Researcher: The site on the FeS assembly protein IscX mixes acidic helices with a loop bearing a phenylalanine and prolines. How does a nanobody accommodate both charged and nonpolar surfaces?

Target sequence: MNHFEPPIKWSDHEDIAMALYEKFGDDFSEAKIYRIRFTELLEWVLSLPNFEGTREQSTEGHLEQIQAKWVYEWRDNQ

Starting nanobody: EVQLVESGGGVVQPGGSLRLSCAASGFPLSSYNTYWYRQAAGIERELIASILRSGRIYYVDSVKGRFTISRDNSENTMYLQMNSLRAEDTGLYYCARRVFIAAGRGRGVGVSYLYWGQGTLVTVSS

Predicted complex (target, then binder):
């Protein structure tokens, strides 16, 4: 029973990556994660239920860090 | 075997302090998102504080400035220091760990839930 999760912001790259790994699981492997277009990744991050950042605050640097942390999360769960 | 065991609850007067402990076994606390929840009689459990795998700490507004969450990785124990206690802080306090079980390839979404300890009772009364 999860009533509430802490809010997350664009700088919380590891927390975002954990949320994405939980959402997509092993359907996204390392190669597939790196192939995600930033426009799609942006929308997935904005759609996380506890995400409190805005589209205007996004940067390529944030998205790159999120991808890298997501790959690490996937590797750690193999 | 995975276990979370809370301790340190008791009866205290308003304005007093207590320190709760959550001893973990079977897994390292530092590798998981971990939380303190509380449950007053007749109310659903509510999140009060968390320390995430990333090290990020969060408090709900009602305890901010009064409660401090911490983690000692060498003792595999999480703590909740509770100061300036009020009657409304009375309740059963649980520690919890996030559990995630990934879906296999092509099997849909994974499963996420909280694994709970047994709870420790805090009573704030004069």
């Amino acid at each position: 029973m999860n009533h509430f999760e802490p809010p997350i912001k664009w700088s919380d790259h590891e927390d975002i990556a954990m949320a994405l790994y939980e959402k997509f699981g092993d359907d996204f492997s390392e190669a597939k994660i790196y192939r995600i277009r930033f426009t799609e990744l942006l929308e997935w991050v904005l759609s996380l239920p506890n995400f409190e950042g805005t589209r205007e605050q996004s940067t390529e640097g944030h998205l790159e860090q999120i991808q890298a942390k997501w790959v690490y999360e996937w590797r750690d769960n193999q | 075997e995975v276990q979370l065991v809370e301790s340190g609850g008791g009866v205290v007067q308003p304005g007093g302090s207590l320190r709760l402990s959550c001893a973990a076994s079977g897994f390292p606390l530092s590798s998981y998102n971990t939380y303190w929840y509380r449950q007053a009689a007749g109310i659903e459990r509510e999140l009060i504080a968390s320390i995430l795998r990333s090290g990020r700490i969060y408090y709900v507004d009602s305890v901010k400035g009064r409660f401090t969450i911490s983690r000692d990785n060498s003792e595999n124990t999480m703590y909740l220091q509770m100061n300036s206690l009020r009657a409304e802080d009375t309740g059963l306090y649980y520690c919890a760990r996030r559990v995630f079980i990934a879906a296999g390839r092509g099997r849909g979404v994974g499963v996420s839930y909280l694994y709970w300890g047994q709870g420790t009772l805090v009573t704030v009364s004069s």

Modeller: We can compare variants, each with the best design so far. Every structure, and every gain, loss or tie, is a computational estimate rather than a measurement. Numbering runs sequentially along each chain, without an antibody scheme.

Researcher: The binder's Y35, in CDR1, hydrogen-bonds to target E5, and its A102, in CDR3, grazes target Y21 and D26. Would Y35K with A102M make a stronger or a weaker candidate?

Modeller: Weaker, by prediction, with no reliable bound structure. Losing the hydrogen bond or crowding the loop could contribute, but the replacements cannot be judged separately.

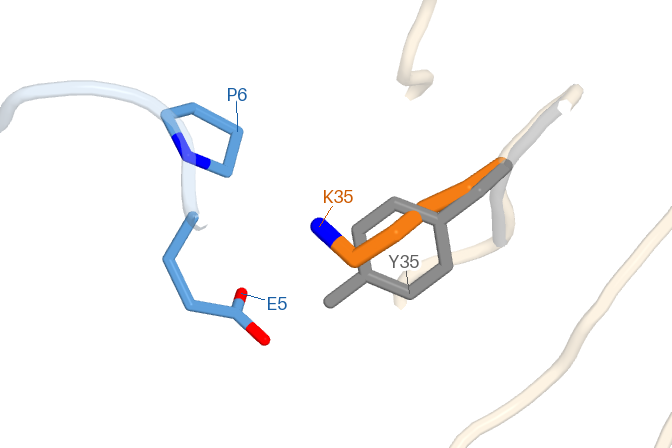
Y35K near target E5 and P6, overlaid on the earlier pose, with the old side chain gray, the new one orange and target residues blue. Each close-up shows one of several predicted models, with close polar atoms joined by dashes; the text goes by what most predictions agree on, which may be fewer bonds.

Researcher: In CDR2, R53 forms salt bridges with target E14 and E73 and rests against M18. Is it true that R53Y leaves binding unaffected?

Modeller: No, predicted binding drops, and the binder's placement becomes uncertain. Tyrosine offers a packing surface, but presumably cannot replace a positive charge between glutamates.

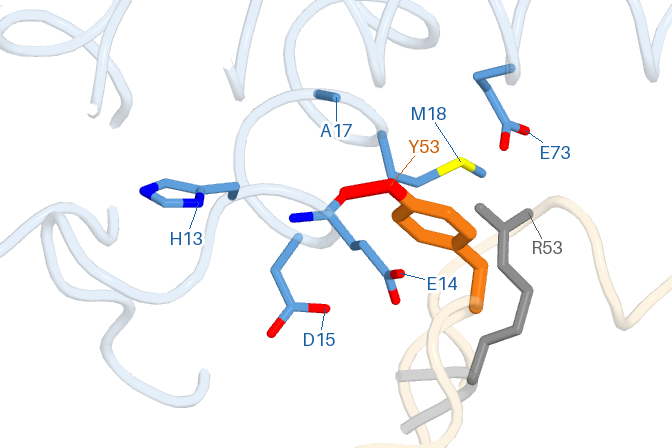
R53Y with target residues including E14, M18 and E73.

Researcher: F100, in CDR3, lies against target Y21 and E22. Would F100I compromise the binder's hold?

Modeller: Yes, the modelled hold loosens, and no dependable arrangement emerges. Isoleucine is also hydrophobic, so the ring's flat face and longer reach probably matter here.

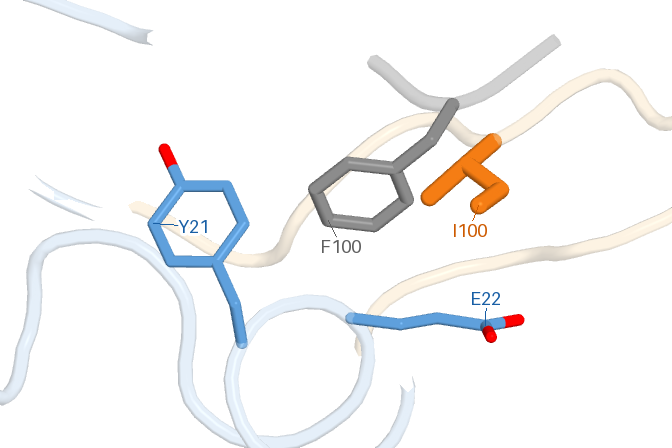
F100I beside target Y21 and E22.

Researcher: If we make R53F, putting phenylalanine where arginine meets target E14, E73 and M18, do we lose affinity?

Modeller: Yes, computed affinity falls, with the new contacts unresolved. A ring fares worse with or without a hydroxyl, which suggests that this acidic spot prefers arginine's charge and flexibility.

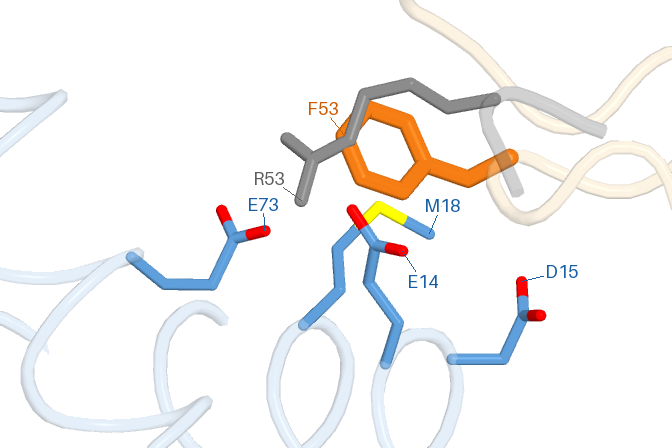
R53F among target E14, D15, M18 and E73.

Researcher: In CDR3, R98 makes salt bridges to target E5 and E22, while R105 skims target D27. Is R98G with R105S an improvement on the best design so far?

Modeller: No, a predicted step backward, without a trustworthy complex. Both remove positive charge facing an acidic surface, and glycine may loosen the loop, so either could be responsible.

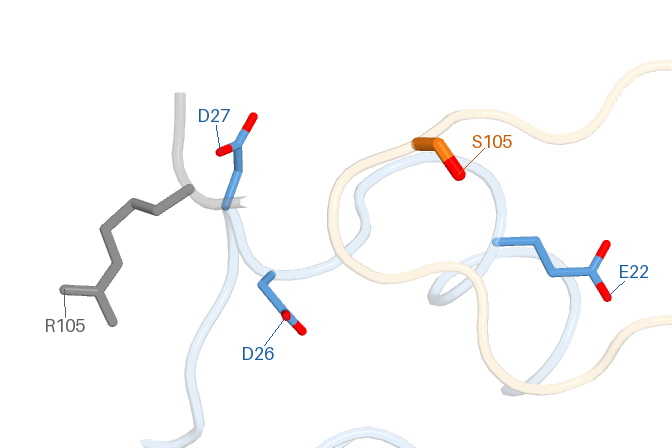
R105S overlaid on the earlier pose, near target E22, D26 and D27.

Researcher: S54, in CDR2, sits against target E14 and hydrogen-bonds to D15. Which way does S54R shift affinity?

Modeller: Downward, in the prediction, and the binding geometry is unclear. Nearby acids do not guarantee that arginine helps; it may be too bulky where serine makes a close hydrogen bond.

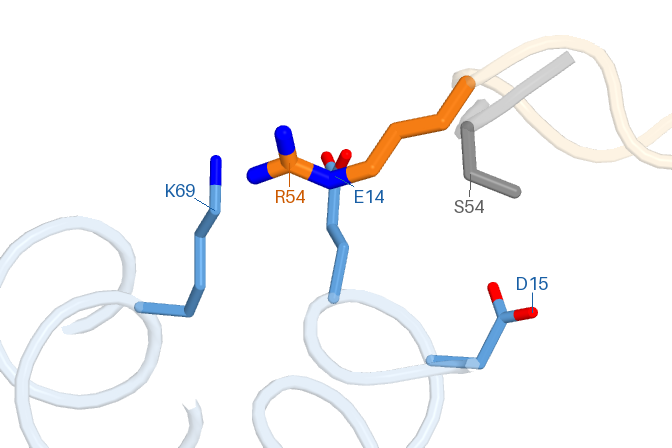
S54R overlaid on the earlier pose, with target E14, D15 and K69.

Researcher: Would R98L alone, replacing the arginine that pairs with target E5 and E22, give a stronger or a weaker candidate?

Modeller: Weaker, the prediction suggests, with no settled placement. Leucine keeps some hydrocarbon bulk but cannot form salt bridges, which is the likely cost.

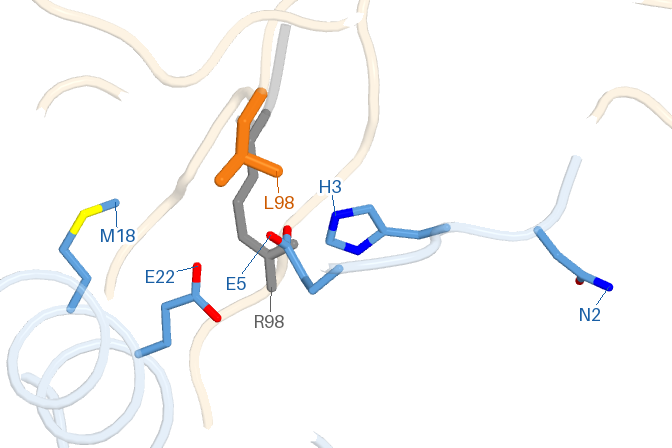
R98L with target residues including E5, M18 and E22.

Researcher: R107, in CDR3, only brushes target D27. Would R107Y leave binding unaffected?

Modeller: Yes, predicted binding is essentially unaffected. The tyrosine finds no lasting contact, so this peripheral charge seems dispensable. The replacement is not kept.

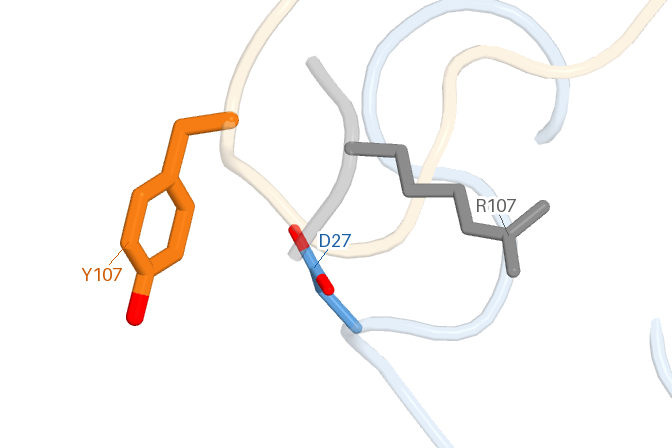
R107Y near target D27, with the old binder overlaid on the new pose.

Researcher: In CDR2, S54 meets target E14 and D15, and Y58 lies on target P6 and P7. Would S54N with Y58M compromise the hold?

Modeller: Yes, it is expected to weaken, and the new contacts cannot be assigned. Asparagine may fit poorly in serine's space, or methionine may cover the prolines less well than a ring.

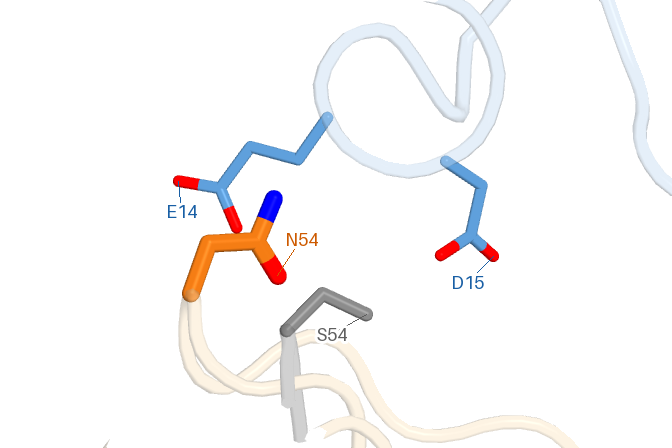
S54N beside target E14 and D15.

Researcher: A103, in CDR3, lightly touches target D26. If we make A103P, do we lose affinity?

Modeller: No, computed affinity holds. Proline settles against target G25, so the loop apparently tolerates a stiffer residue without benefiting. We stay with the starting design.

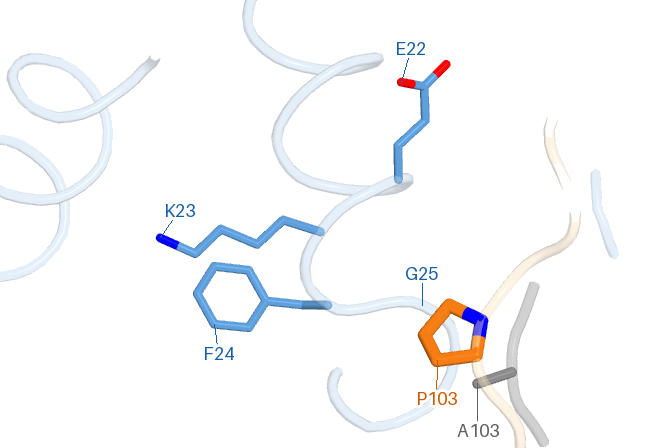
A103P near target E22, K23, F24 and G25.

Researcher: R98K changes the positive group offered to target E5 and E22. Is that an improvement on the best design so far?

Modeller: Yes, a predicted improvement, and it is carried forward. Lysine keeps the salt bridges to both glutamates. Given the leucine result, charge seems necessary, and lysine's compact tip may fit between them more easily than arginine's broad one.

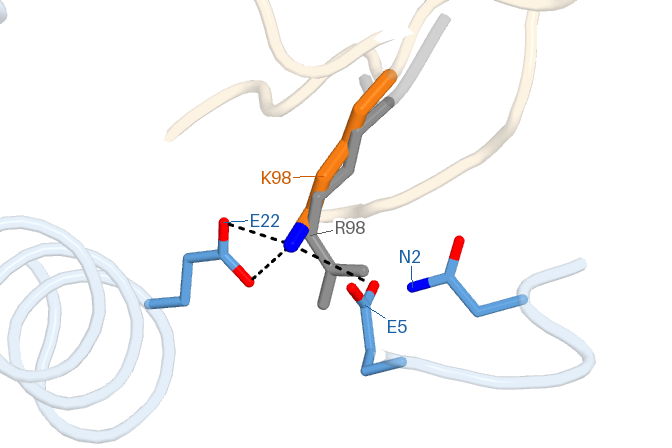
R98K with target N2, E5 and E22.

Researcher: The binder's Y58 now covers target F4, P6 and P7, and G104, in CDR3, grazes target D26. Which way does Y58L with G104Y move affinity?

Modeller: Sharply downward, by prediction, leaving no credible bound arrangement. Aromatic faces suit proline rings, so leucine may be a poor substitute. However, replacing a flexible glycine with tyrosine could also disrupt CDR3.

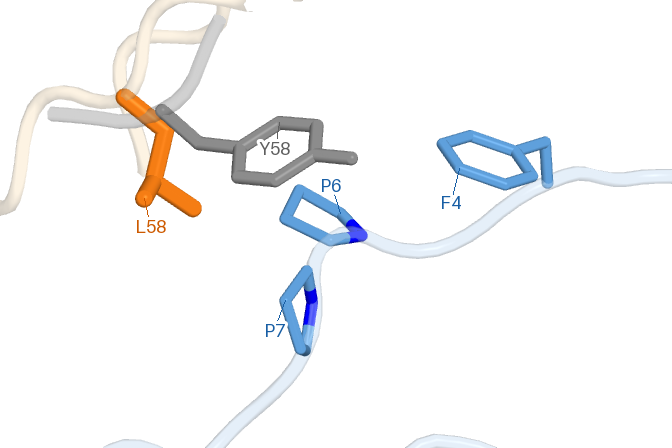
Y58L beside target F4, P6 and P7.

Researcher: S112, in CDR3, just reaches target E22. Is the S112A variant a stronger or a weaker candidate?

Modeller: Neither; it is modelled as equivalent and is not kept. Alanine only skims target F4, and the lost hydroxyl probably contributes little.

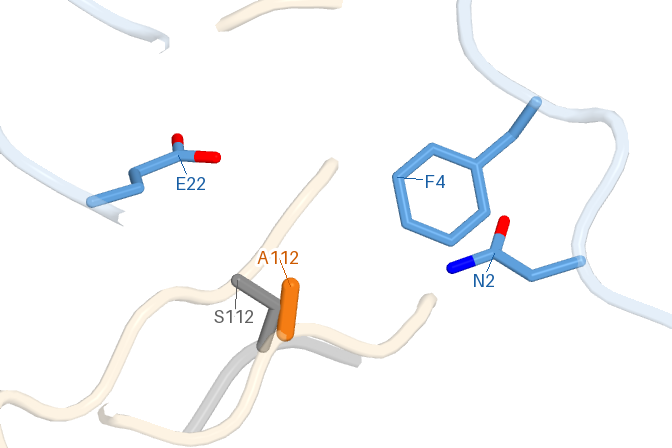
S112A with target N2, F4 and E22.

Researcher: Its neighbour Y113 has no consistent contact with the target. Is it true that Y113R leaves binding unaffected?

Modeller: Yes, expected binding is about the same, so tyrosine stays. Arginine finds no regular partner either, and added charge without one seems to offer little.

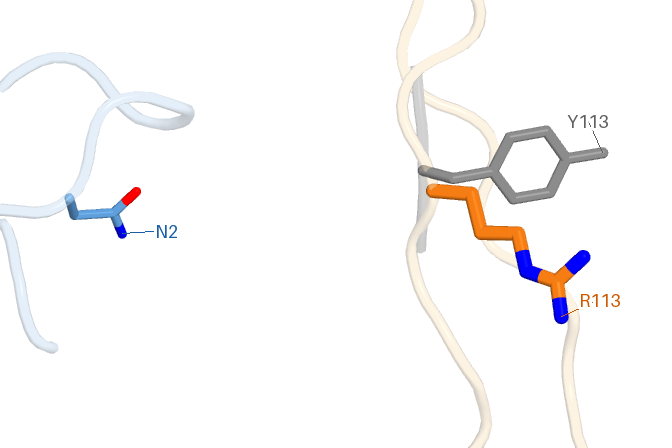
Y113R near target N2.

Researcher: In the best design so far, the binder's Y35 only brushes target E5 and P6. Would Y35N compromise the hold?

Modeller: Unlikely; the predicted hold tightens, and Y35N joins R98K. Asparagine itself hardly reaches target F4, but in the binder's framework Y37 gains packing against that residue, and L47 against target E5 and P6. A smaller side chain may let the target's loop settle closer. The earlier lysine is longer and charged, though its pairing with A102M clouds the comparison.

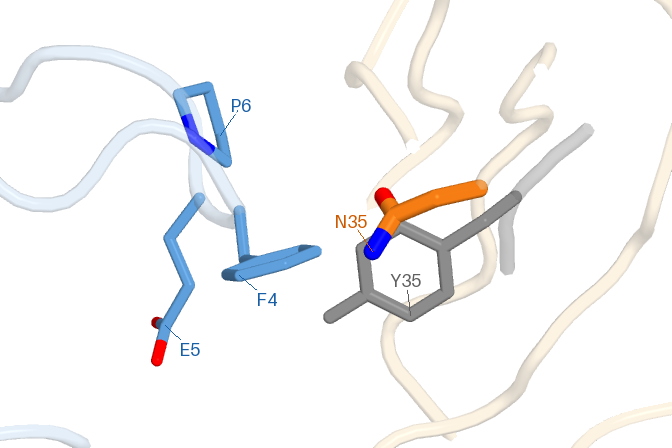
Y35N with target F4, E5 and P6.

Researcher: L52, in CDR2, rests on target P6. If we make L52F, do we lose affinity?

Modeller: Yes, predicted affinity falls. Phenylalanine reaches target P6, I8 and D15, and binder S50 also meets P6. But binder S54 loses its packing on target E14 and its hydrogen bond to D15. The larger ring seems to gain contact at its neighbour's expense, so leucine stays.

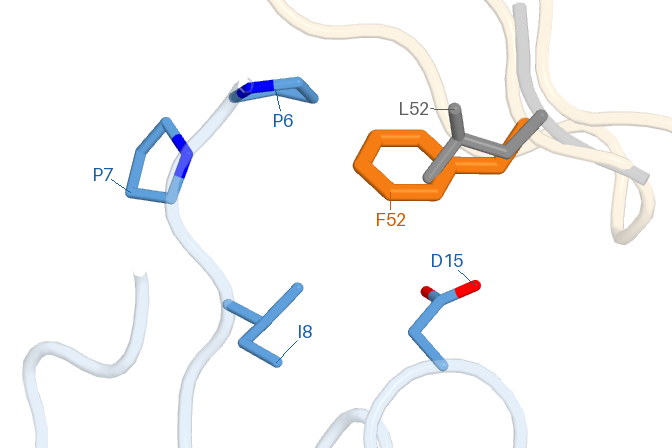
L52F among target P6, P7, I8 and D15.

Researcher: N33, in CDR1, grazes target M18, and V109, in CDR3, grazes target K23. Does N33M with V109D improve on the best design so far?

Modeller: Yes, it is a computed improvement, and both are kept. Methionine lies against target P6, while the aspartate has no stable contact. Binder S50 gains packing on P6 too, and target D15 gains packing from binder L52 and a backbone hydrogen bond from binder R53. In exchange, R53 gives up target E14 and M18, and binder S54 leaves E14. Better nonpolar cover for the proline is a plausible reason, but neither replacement can take sole credit.

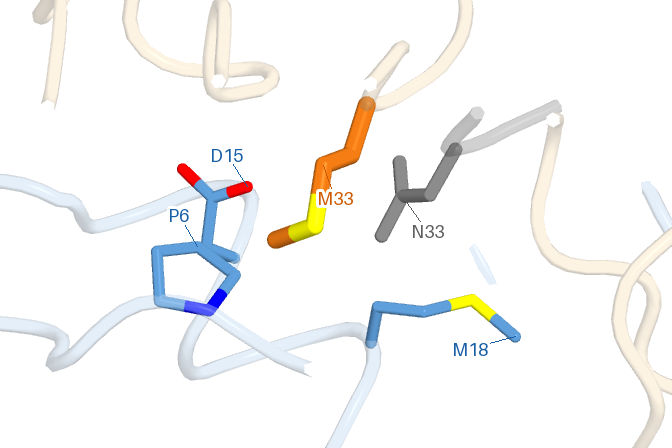
N33M with target P6, D15 and M18.

Researcher: Which design is best overall?

Modeller: The one carrying N33M, Y35N, R98K and V109D. It is predicted to be far better than the start, with a confidently modelled interface.

Its sequence: EVQLVESGGGVVQPGGSLRLSCAASGFPLSSYMTNWYRQAAGIERELIASILRSGRIYYVDSVKGRFTISRDNSENTMYLQMNSLRAEDTGLYYCARKVFIAAGRGRGDGVSYLYWGQGTLVTVSS

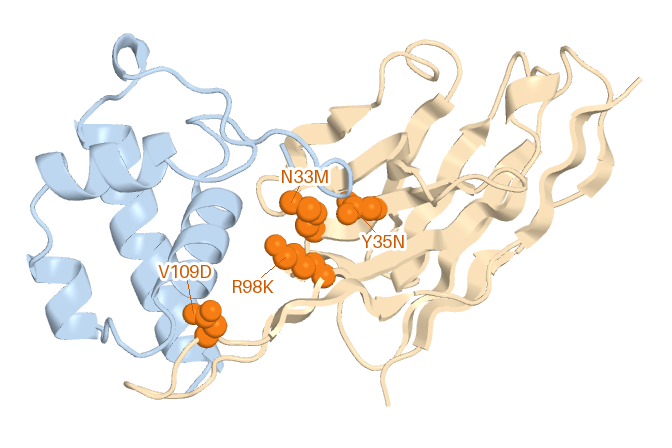
The whole final complex, with the target pale blue, the binder pale orange and side chains that differ from the start as orange spheres.

Researcher: What does this target want from a binder?

Modeller: The predictions favor nonpolar and aromatic cover for the target's loop from F4 to P7, supplied mainly by binder M33, Y37, L47, L52 and Y58, with a compact residue at 35.

They also favor precisely placed positive charges: binder K98 between target E5 and E22, binder R53 at target E73, and binder R56 at target D12, although no variant tests R56. The binder's small, polar S54 hydrogen-bonds to target D12 and, through its backbone, D15, while its aromatic F100 lies against target M18, Y21 and E22.

On the binder, they argue against uncharged replacements at 53 or 98, extra bulk at 52 or 54, and losing the ring at 100 or, less certainly, 58. The peripheral replacements at 103, 107, 112 and 113 make little difference. Even on this acidic target, positive charge appears useful mainly where it has both room and a partner.